Engineer: The target is a Sphingomonas histidine kinase, possibly just one domain of it: MTADEMIRIQMTAAGMLMEDLSAKMVLDPLHPDRPQELRELAVDLNTIAEAVDSIRRVGPAGRE

The starting binder is a nanobody: EVQLLESGGGEVQPGGSLRLSCAASGFTISSSAMSWYRQAPGKQREWVSTISKGGNTLYAESVKGRFTISRDNAKNTLYLQMSSLRAEDTAVYYCAKLKGNFVPVLDPYVDYWGQGTLVTVKP

The predicted pose of the binder on its target:
Amino acid sequence: MTADEMIRIQMTAAGMLMEDLSAKMVLDPLHPDRPQELRELAVDLNTIAEAVDSIRRVGPAGRE
Amino acid sequence: EVQLLESGGGEVQPGGSLRLSCAASGFTISSSAMSWYRQAPGKQREWVSTISKGGNTLYAESVKGRFTISRDNAKNTLYLQMSSLRAEDTAVYYCAKLKGNFVPVLDPYVDYWGQGTLVTVKP
Repeated sequence: MTADEMIRIQMTAAGMLMEDLSAKMVLDPLHPDRPQELRELAVDLNTIAEAVDSIRRVGPAGRE
Repeated sequence: EVQLLESGGGEVQPGGSLRLSCAASGFTISSSAMSWYRQAPGKQREWVSTISKGGNTLYAESVKGRFTISRDNAKNTLYLQMSSLRAEDTAVYYCAKLKGNFVPVLDPYVDYWGQGTLVTVKP
């Protein structure tokens, strides 16, 4: 798998996580879990960003 | 203690189907992203599919349309439904618990691995 393919998958994952929580915030905003879900999304997005940085730094040979 | 135990592997004819199971213990399966990986003889382990904490699914292009990842939260079990199996699908299949809700994962982002279950697609 090329570095570009890996990065595309990471960005798709980030987009799906954001879309899922966005739907919950619109349809059921008062649910008591929303603040914690926002905090978890922030951690997940940062992790994805770090993964993309790592893919660009290390190159395809050290990635799967 | 987190444990992942795969089952359901075996021999199958080309075009056949199998369902793999991964029984999880030590954590609630819906609290984590979960993946399937596979390793064919003489090759590096490759990502197959991921299900996020929220139930979103992603697939490697080589299996898209043929494999379905799912989970049963009541049984704390992850599944991989494989259909239209081909010789190149022959591999040891591993269940993986990911760190957080990260999809898909290079090896440093896998928290725990299962022991693996062998799938052989006959020539």

How does it sit?

Analyst: Every structure and effect on binding here is predicted by a model, not measured. Numbering runs sequentially along each chain, not by an antibody scheme.

The nanobody lies against the target's helices. Framework W47 touches target I9. In CDR2, K53 forms a salt bridge with target E40, N56 meets target M16, and L58 covers target T12, A13 and M16. In CDR3, N101 hydrogen-bonds to target D44, while F102, V103, P104 and Y109 add packing.

Engineer: What does V103->N in CDR3 do?

Analyst: The calculation disfavors it. Valine rests on target A13, whereas the mutant cannot be placed reliably. A polar amide probably suits that small nonpolar spot poorly.

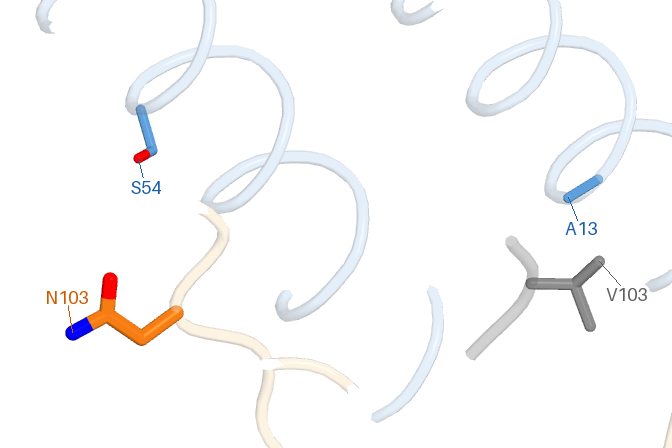
V103->N laid onto the parent's pose, with the old side chain gray, the new one orange, and target A13 and S54 blue. These views use one predicted model apiece and draw its polar contacts as dashes; the text goes by what most predictions agree on, which may be fewer bonds.

Engineer: And its neighbor, P104->N?

Analyst: The modelled interface deteriorates. Proline lies against target I9, with a backbone hydrogen bond to target Q10, but asparagine yields no dependable pose. The loop may miss proline's nonpolar surface.

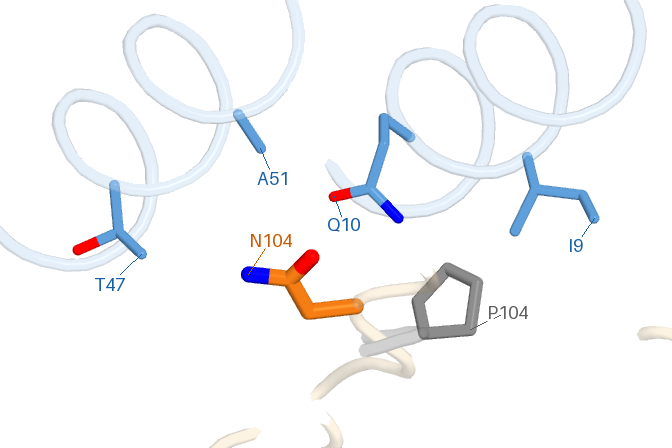
P104->N with target I9, Q10, T47 and A51.

Engineer: What about L58->F in CDR2 together with N101->L in CDR3?

Analyst: The pair is disfavored. It enlarges the side chain over target T12, A13 and M16 and removes the amide bonded to target D44. The resulting pose is uncertain, and this mutant cannot apportion blame.

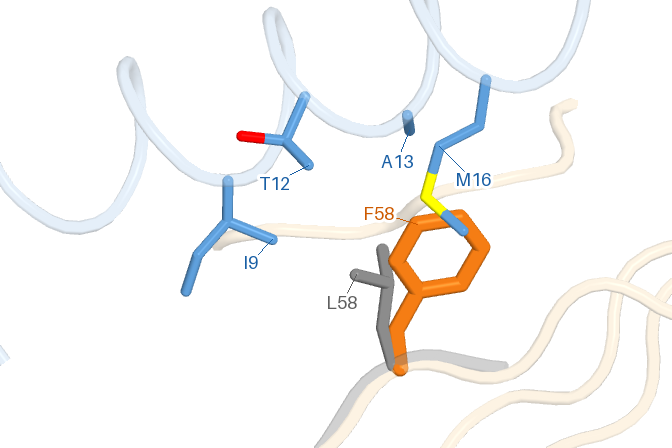
L58->F laid onto the parent's pose, with target I9, T12, A13 and M16.

Engineer: How does P108->E in CDR3 fare?

Analyst: The modelled interface improves greatly, and this mutant becomes the parent. Proline has no lasting contact, while glutamate forms a salt bridge with target R63. Binder V105 also gains contact with target M1, and binder L106 with target A51. Charge pairing plausibly anchors the loop, and removing proline may help it settle.

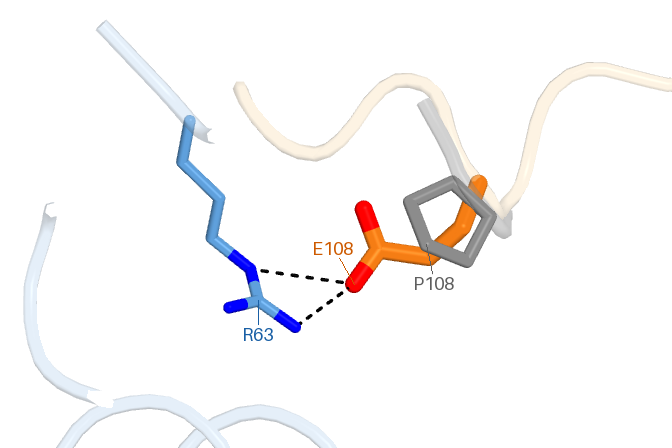
P108->E with target R63.

Engineer: And G100->Y, in the same loop?

Analyst: It is favored by the calculation and carried forward. Glycine makes no consistent contact, but tyrosine lies against target T47. Its ring seems to cover otherwise unused surface.

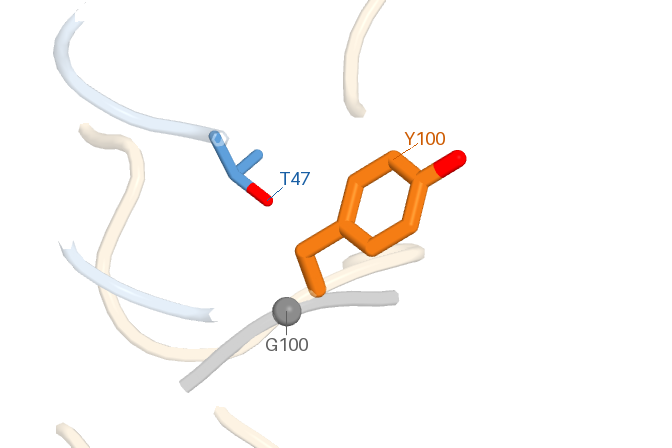
G100->Y with target T47.

Engineer: What happens with L58->F alone?

Analyst: The modelled interface deteriorates sharply. Leucine fits over target T12, A13 and M16, while phenylalanine leaves the binder without a convincing placement. Both are hydrophobic, so the rigid ring's size or shape is the likely problem.

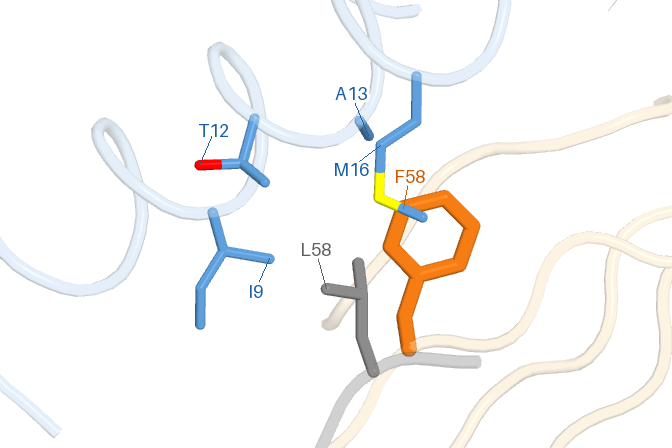
L58->F with target I9, T12, A13 and M16.

Engineer: What about V105->Y in CDR3?

Analyst: It is strongly disfavored. Valine nestles among target M1, M6 and I9. Tyrosine keeps the methionines but loses I9, and binder E108 loses its salt bridge to target R63. The extra bulk may displace the loop.

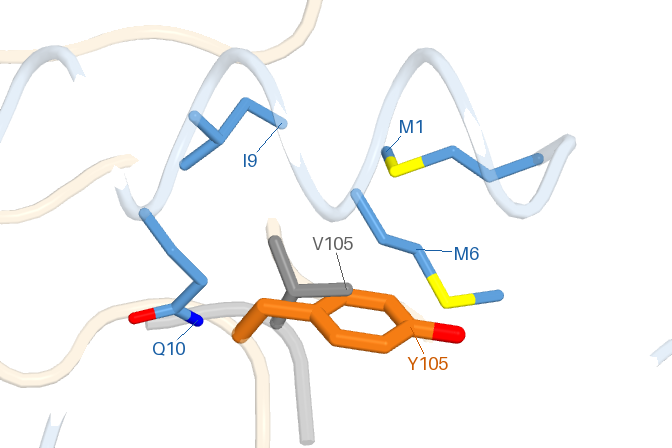
V105->Y with target M1, M6, I9 and Q10.

Engineer: And Y109->L, further along CDR3?

Analyst: The calculation disfavors it. Tyrosine reaches target T47 and A51, whereas leucine holds no stable contact, probably because it is too short.

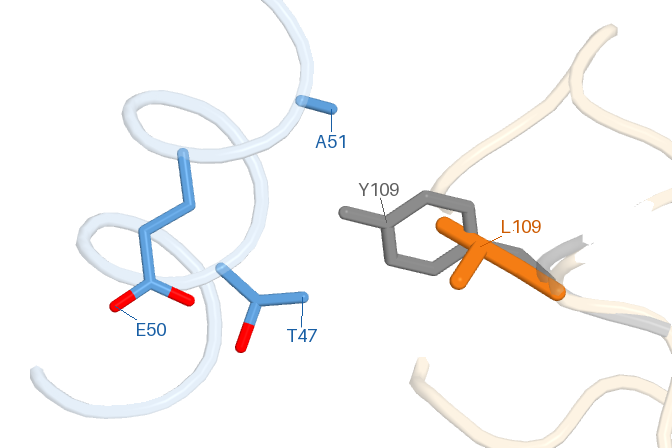
Y109->L with target T47, E50 and A51.

Engineer: What does E108->D do?

Analyst: The modelled interface is about as good as before, and the parent keeps glutamate. Aspartate also pairs with target R63, although binder L58 slips off target T12 and binder V103 off target T47. Charge appears to matter more than length here.

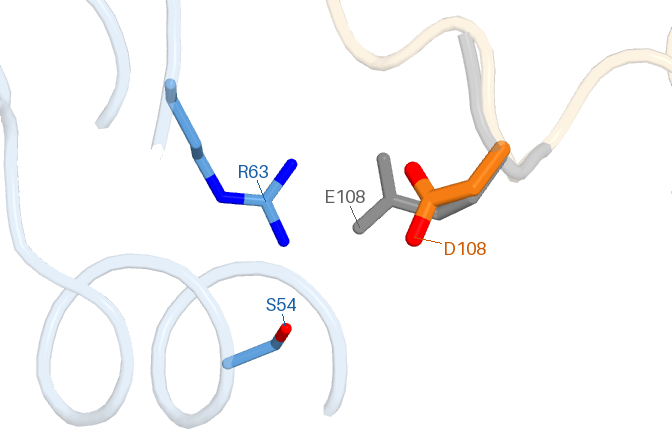
E108->D with target S54 and R63.

Engineer: Suppose Y100->G is combined with V105->D.

Analyst: That is heavily disfavored. The ring against target T47 disappears, a charge replaces the valine facing target M1, M6 and I9, and no trustworthy pose emerges. Burying a carboxylate there is probably costly, but its effect is not isolated.

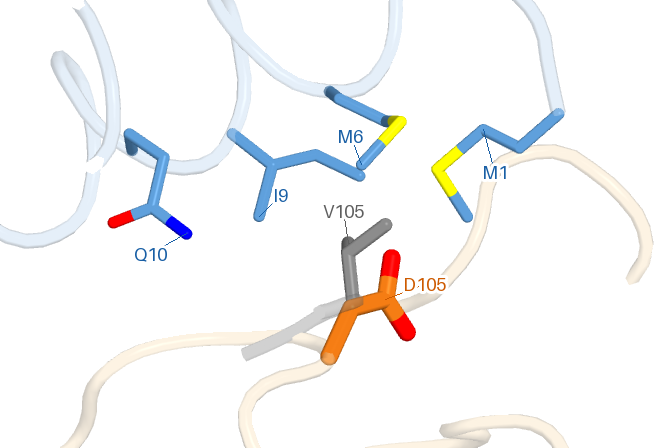
V105->D with target M1, M6, I9 and Q10.

Engineer: How about Y100->L?

Analyst: The modelled interface deteriorates greatly. Leucine gives up tyrosine's contact with target T47 and only grazes target D44. Binder V105 loses target M1, and gains elsewhere, including a salt bridge from binder K53 to target E40, do not compensate. A flat ring seems to fit where a branched chain does not.

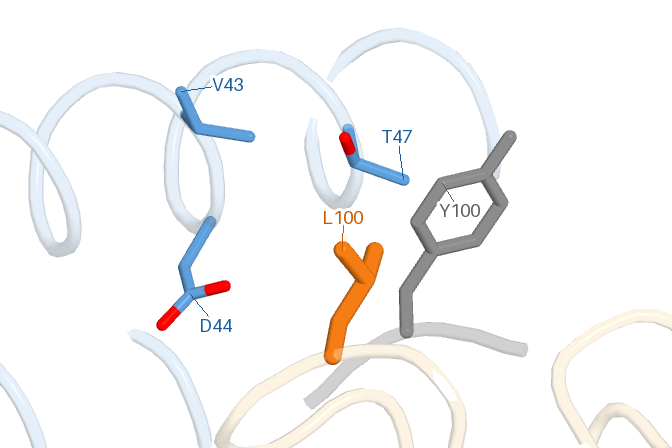
Y100->L with target V43, D44 and T47.

Engineer: Over in CDR2, what does N56->Y do?

Analyst: It is disfavored. Like asparagine, tyrosine touches target M16 and hydrogen-bonds to target D20. It also leans on D20, and binder W47 gains target M1, so the contacts do not explain the decline.

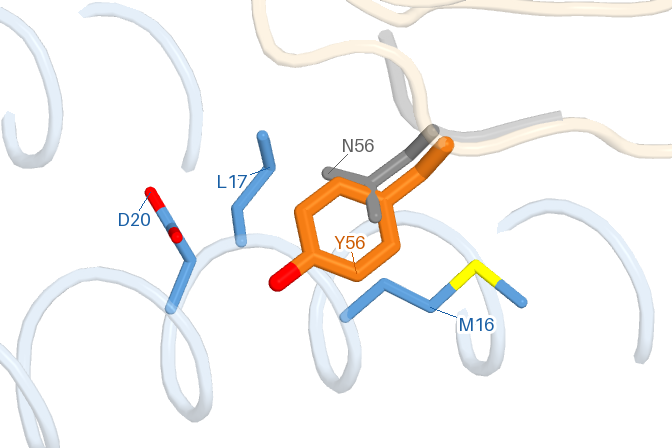
N56->Y with target M16, L17 and D20.

Engineer: And N101->S in CDR3?

Analyst: The modelled interface deteriorates. Asparagine sits against target D44 and hydrogen-bonds to it, while serine scarcely reaches it. That loss apparently outweighs new contacts from binder Q44 to target E64 and binder K53 to target E40.

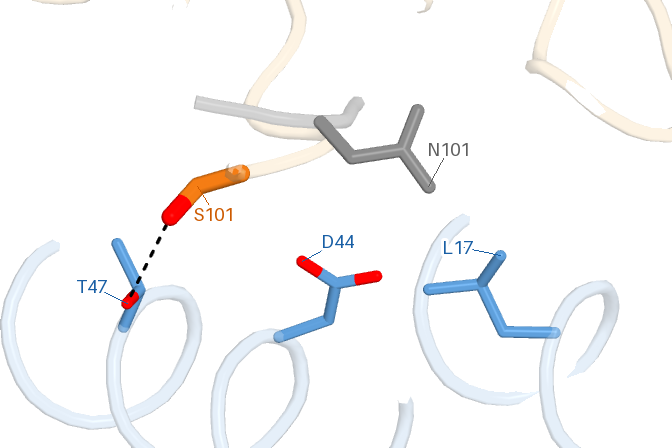
N101->S with target L17, D44 and T47.

Engineer: What about G54->S in CDR2 with P104->L in CDR3?

Analyst: The calculation favors the pair, and both enter the parent. Binder S54 hydrogen-bonds to target D20, where glycine has no regular partner. P104 contacts target I9, Q10 and A13, but L104 lies on target T47, and the pose shifts.

Binder W47 gains target M1, binder E61 gains a backbone hydrogen bond to target E5, and binder F102 trades target A13 for D44, which binder N101 releases. The benefit could come from either mutation or both.

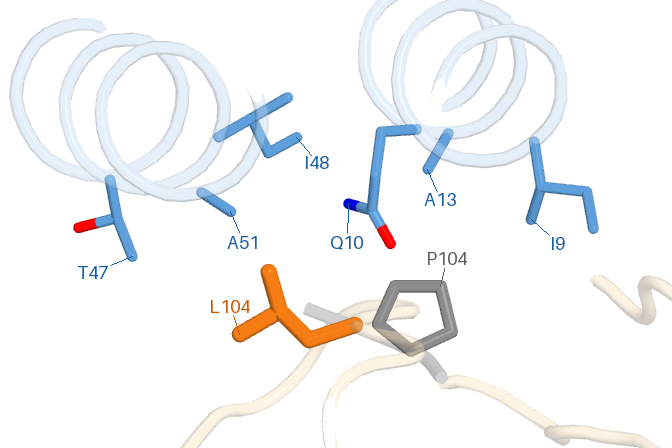
P104->L with target I9, Q10, A13, T47, I48 and A51.

Engineer: How does F102->N in CDR3 fare?

Analyst: It is strongly disfavored. Phenylalanine spans target L17, D44, T47 and I48, while asparagine retains only L17. The hydrogen bonds from binder S54 and E61 also vanish, despite extra packing by binder L104 and L106. The ring probably acts as a hydrophobic anchor between the helices.

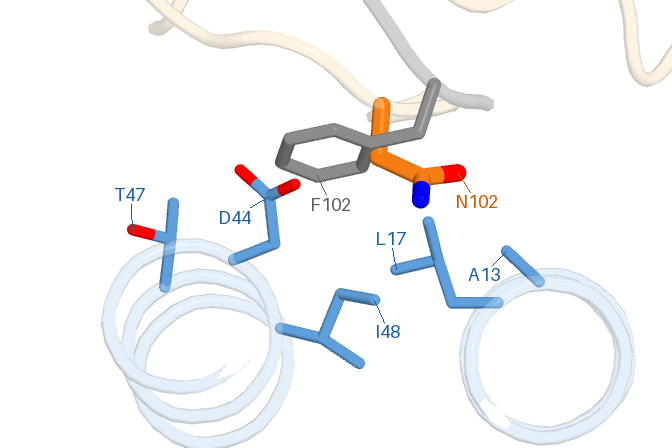
F102->N with target A13, L17, D44, T47 and I48.

Engineer: What does N56->H do?

Analyst: The calculation is essentially indifferent, so asparagine stays. Histidine preserves both the contact with target M16 and the hydrogen bond to target D20, suggesting that another compact polar group can serve.

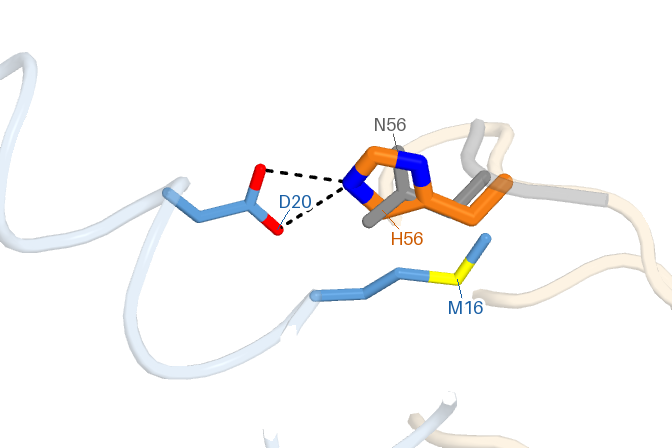
N56->H with target M16 and D20.

Engineer: And N56->Y on the present parent?

Analyst: The modelled interface deteriorates. Tyrosine still touches target M16, but neither it nor binder S54 bonds to target D20, and binder L58 loses M16. Bulk may be the underlying trouble, since tyrosine is also disfavored on the earlier parent, where its hydrogen bond survives.

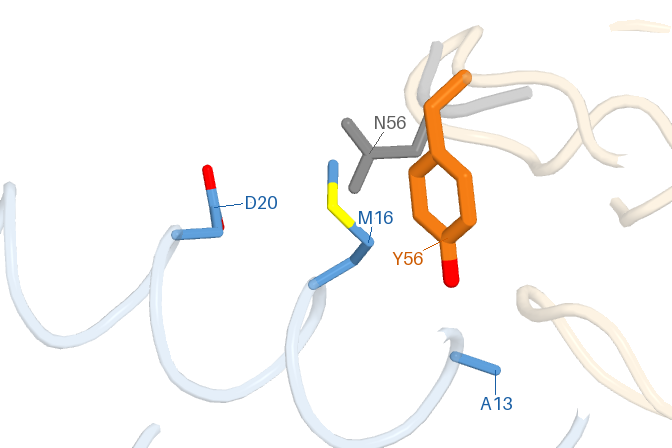
N56->Y with target A13, M16 and D20.

Engineer: Which design is best overall?

Analyst: The one carrying G54->S, G100->Y, P104->L and P108->E. Its interface is confidently predicted, and the calculation favors it far above the start.

Its sequence is: EVQLLESGGGEVQPGGSLRLSCAASGFTISSSAMSWYRQAPGKQREWVSTISKSGNTLYAESVKGRFTISRDNAKNTLYLQMSSLRAEDTAVYYCAKLKYNFVLVLDEYVDYWGQGTLVTVKP

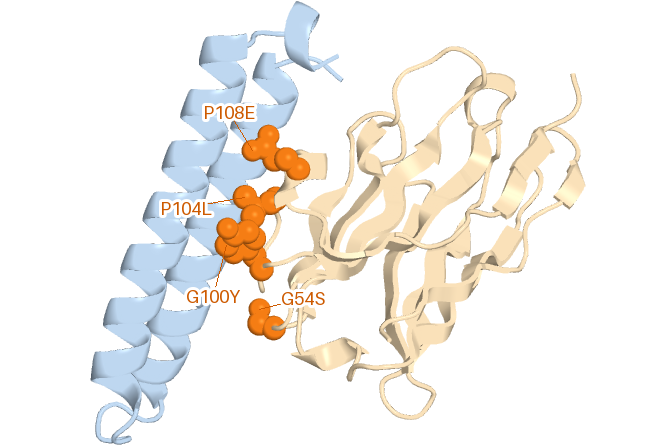
The whole final complex, with the target pale blue, the binder pale orange, and side chains that differ from the start as orange spheres.

Engineer: So what does this target want from a binder?

Analyst: The predictions favor a largely hydrophobic CDR3 across the helices, with rings in particular places: Y100 on target T47, F102 between target L17 and I48, and Y109 on target A51. They prefer aliphatic side chains at binder V105, beside target M6 and I9, and binder L58, over target T12, A13 and M16.

Around that core, they favor a compact hydrogen-bonding residue at binder position 56, facing target D20. Either acid serves at binder position 108, although the salt bridge to target R63 is not among the final design's contacts. Binder S54 and L104 are supported only as a pair, and N101 is preferred over serine before the pose shifts.

On the binder, the predictions argue against phenylalanine at 58, tyrosine at 56 or 105, leucine in place of the rings at 100 or 109, and asparagine at 102, 103 or 104.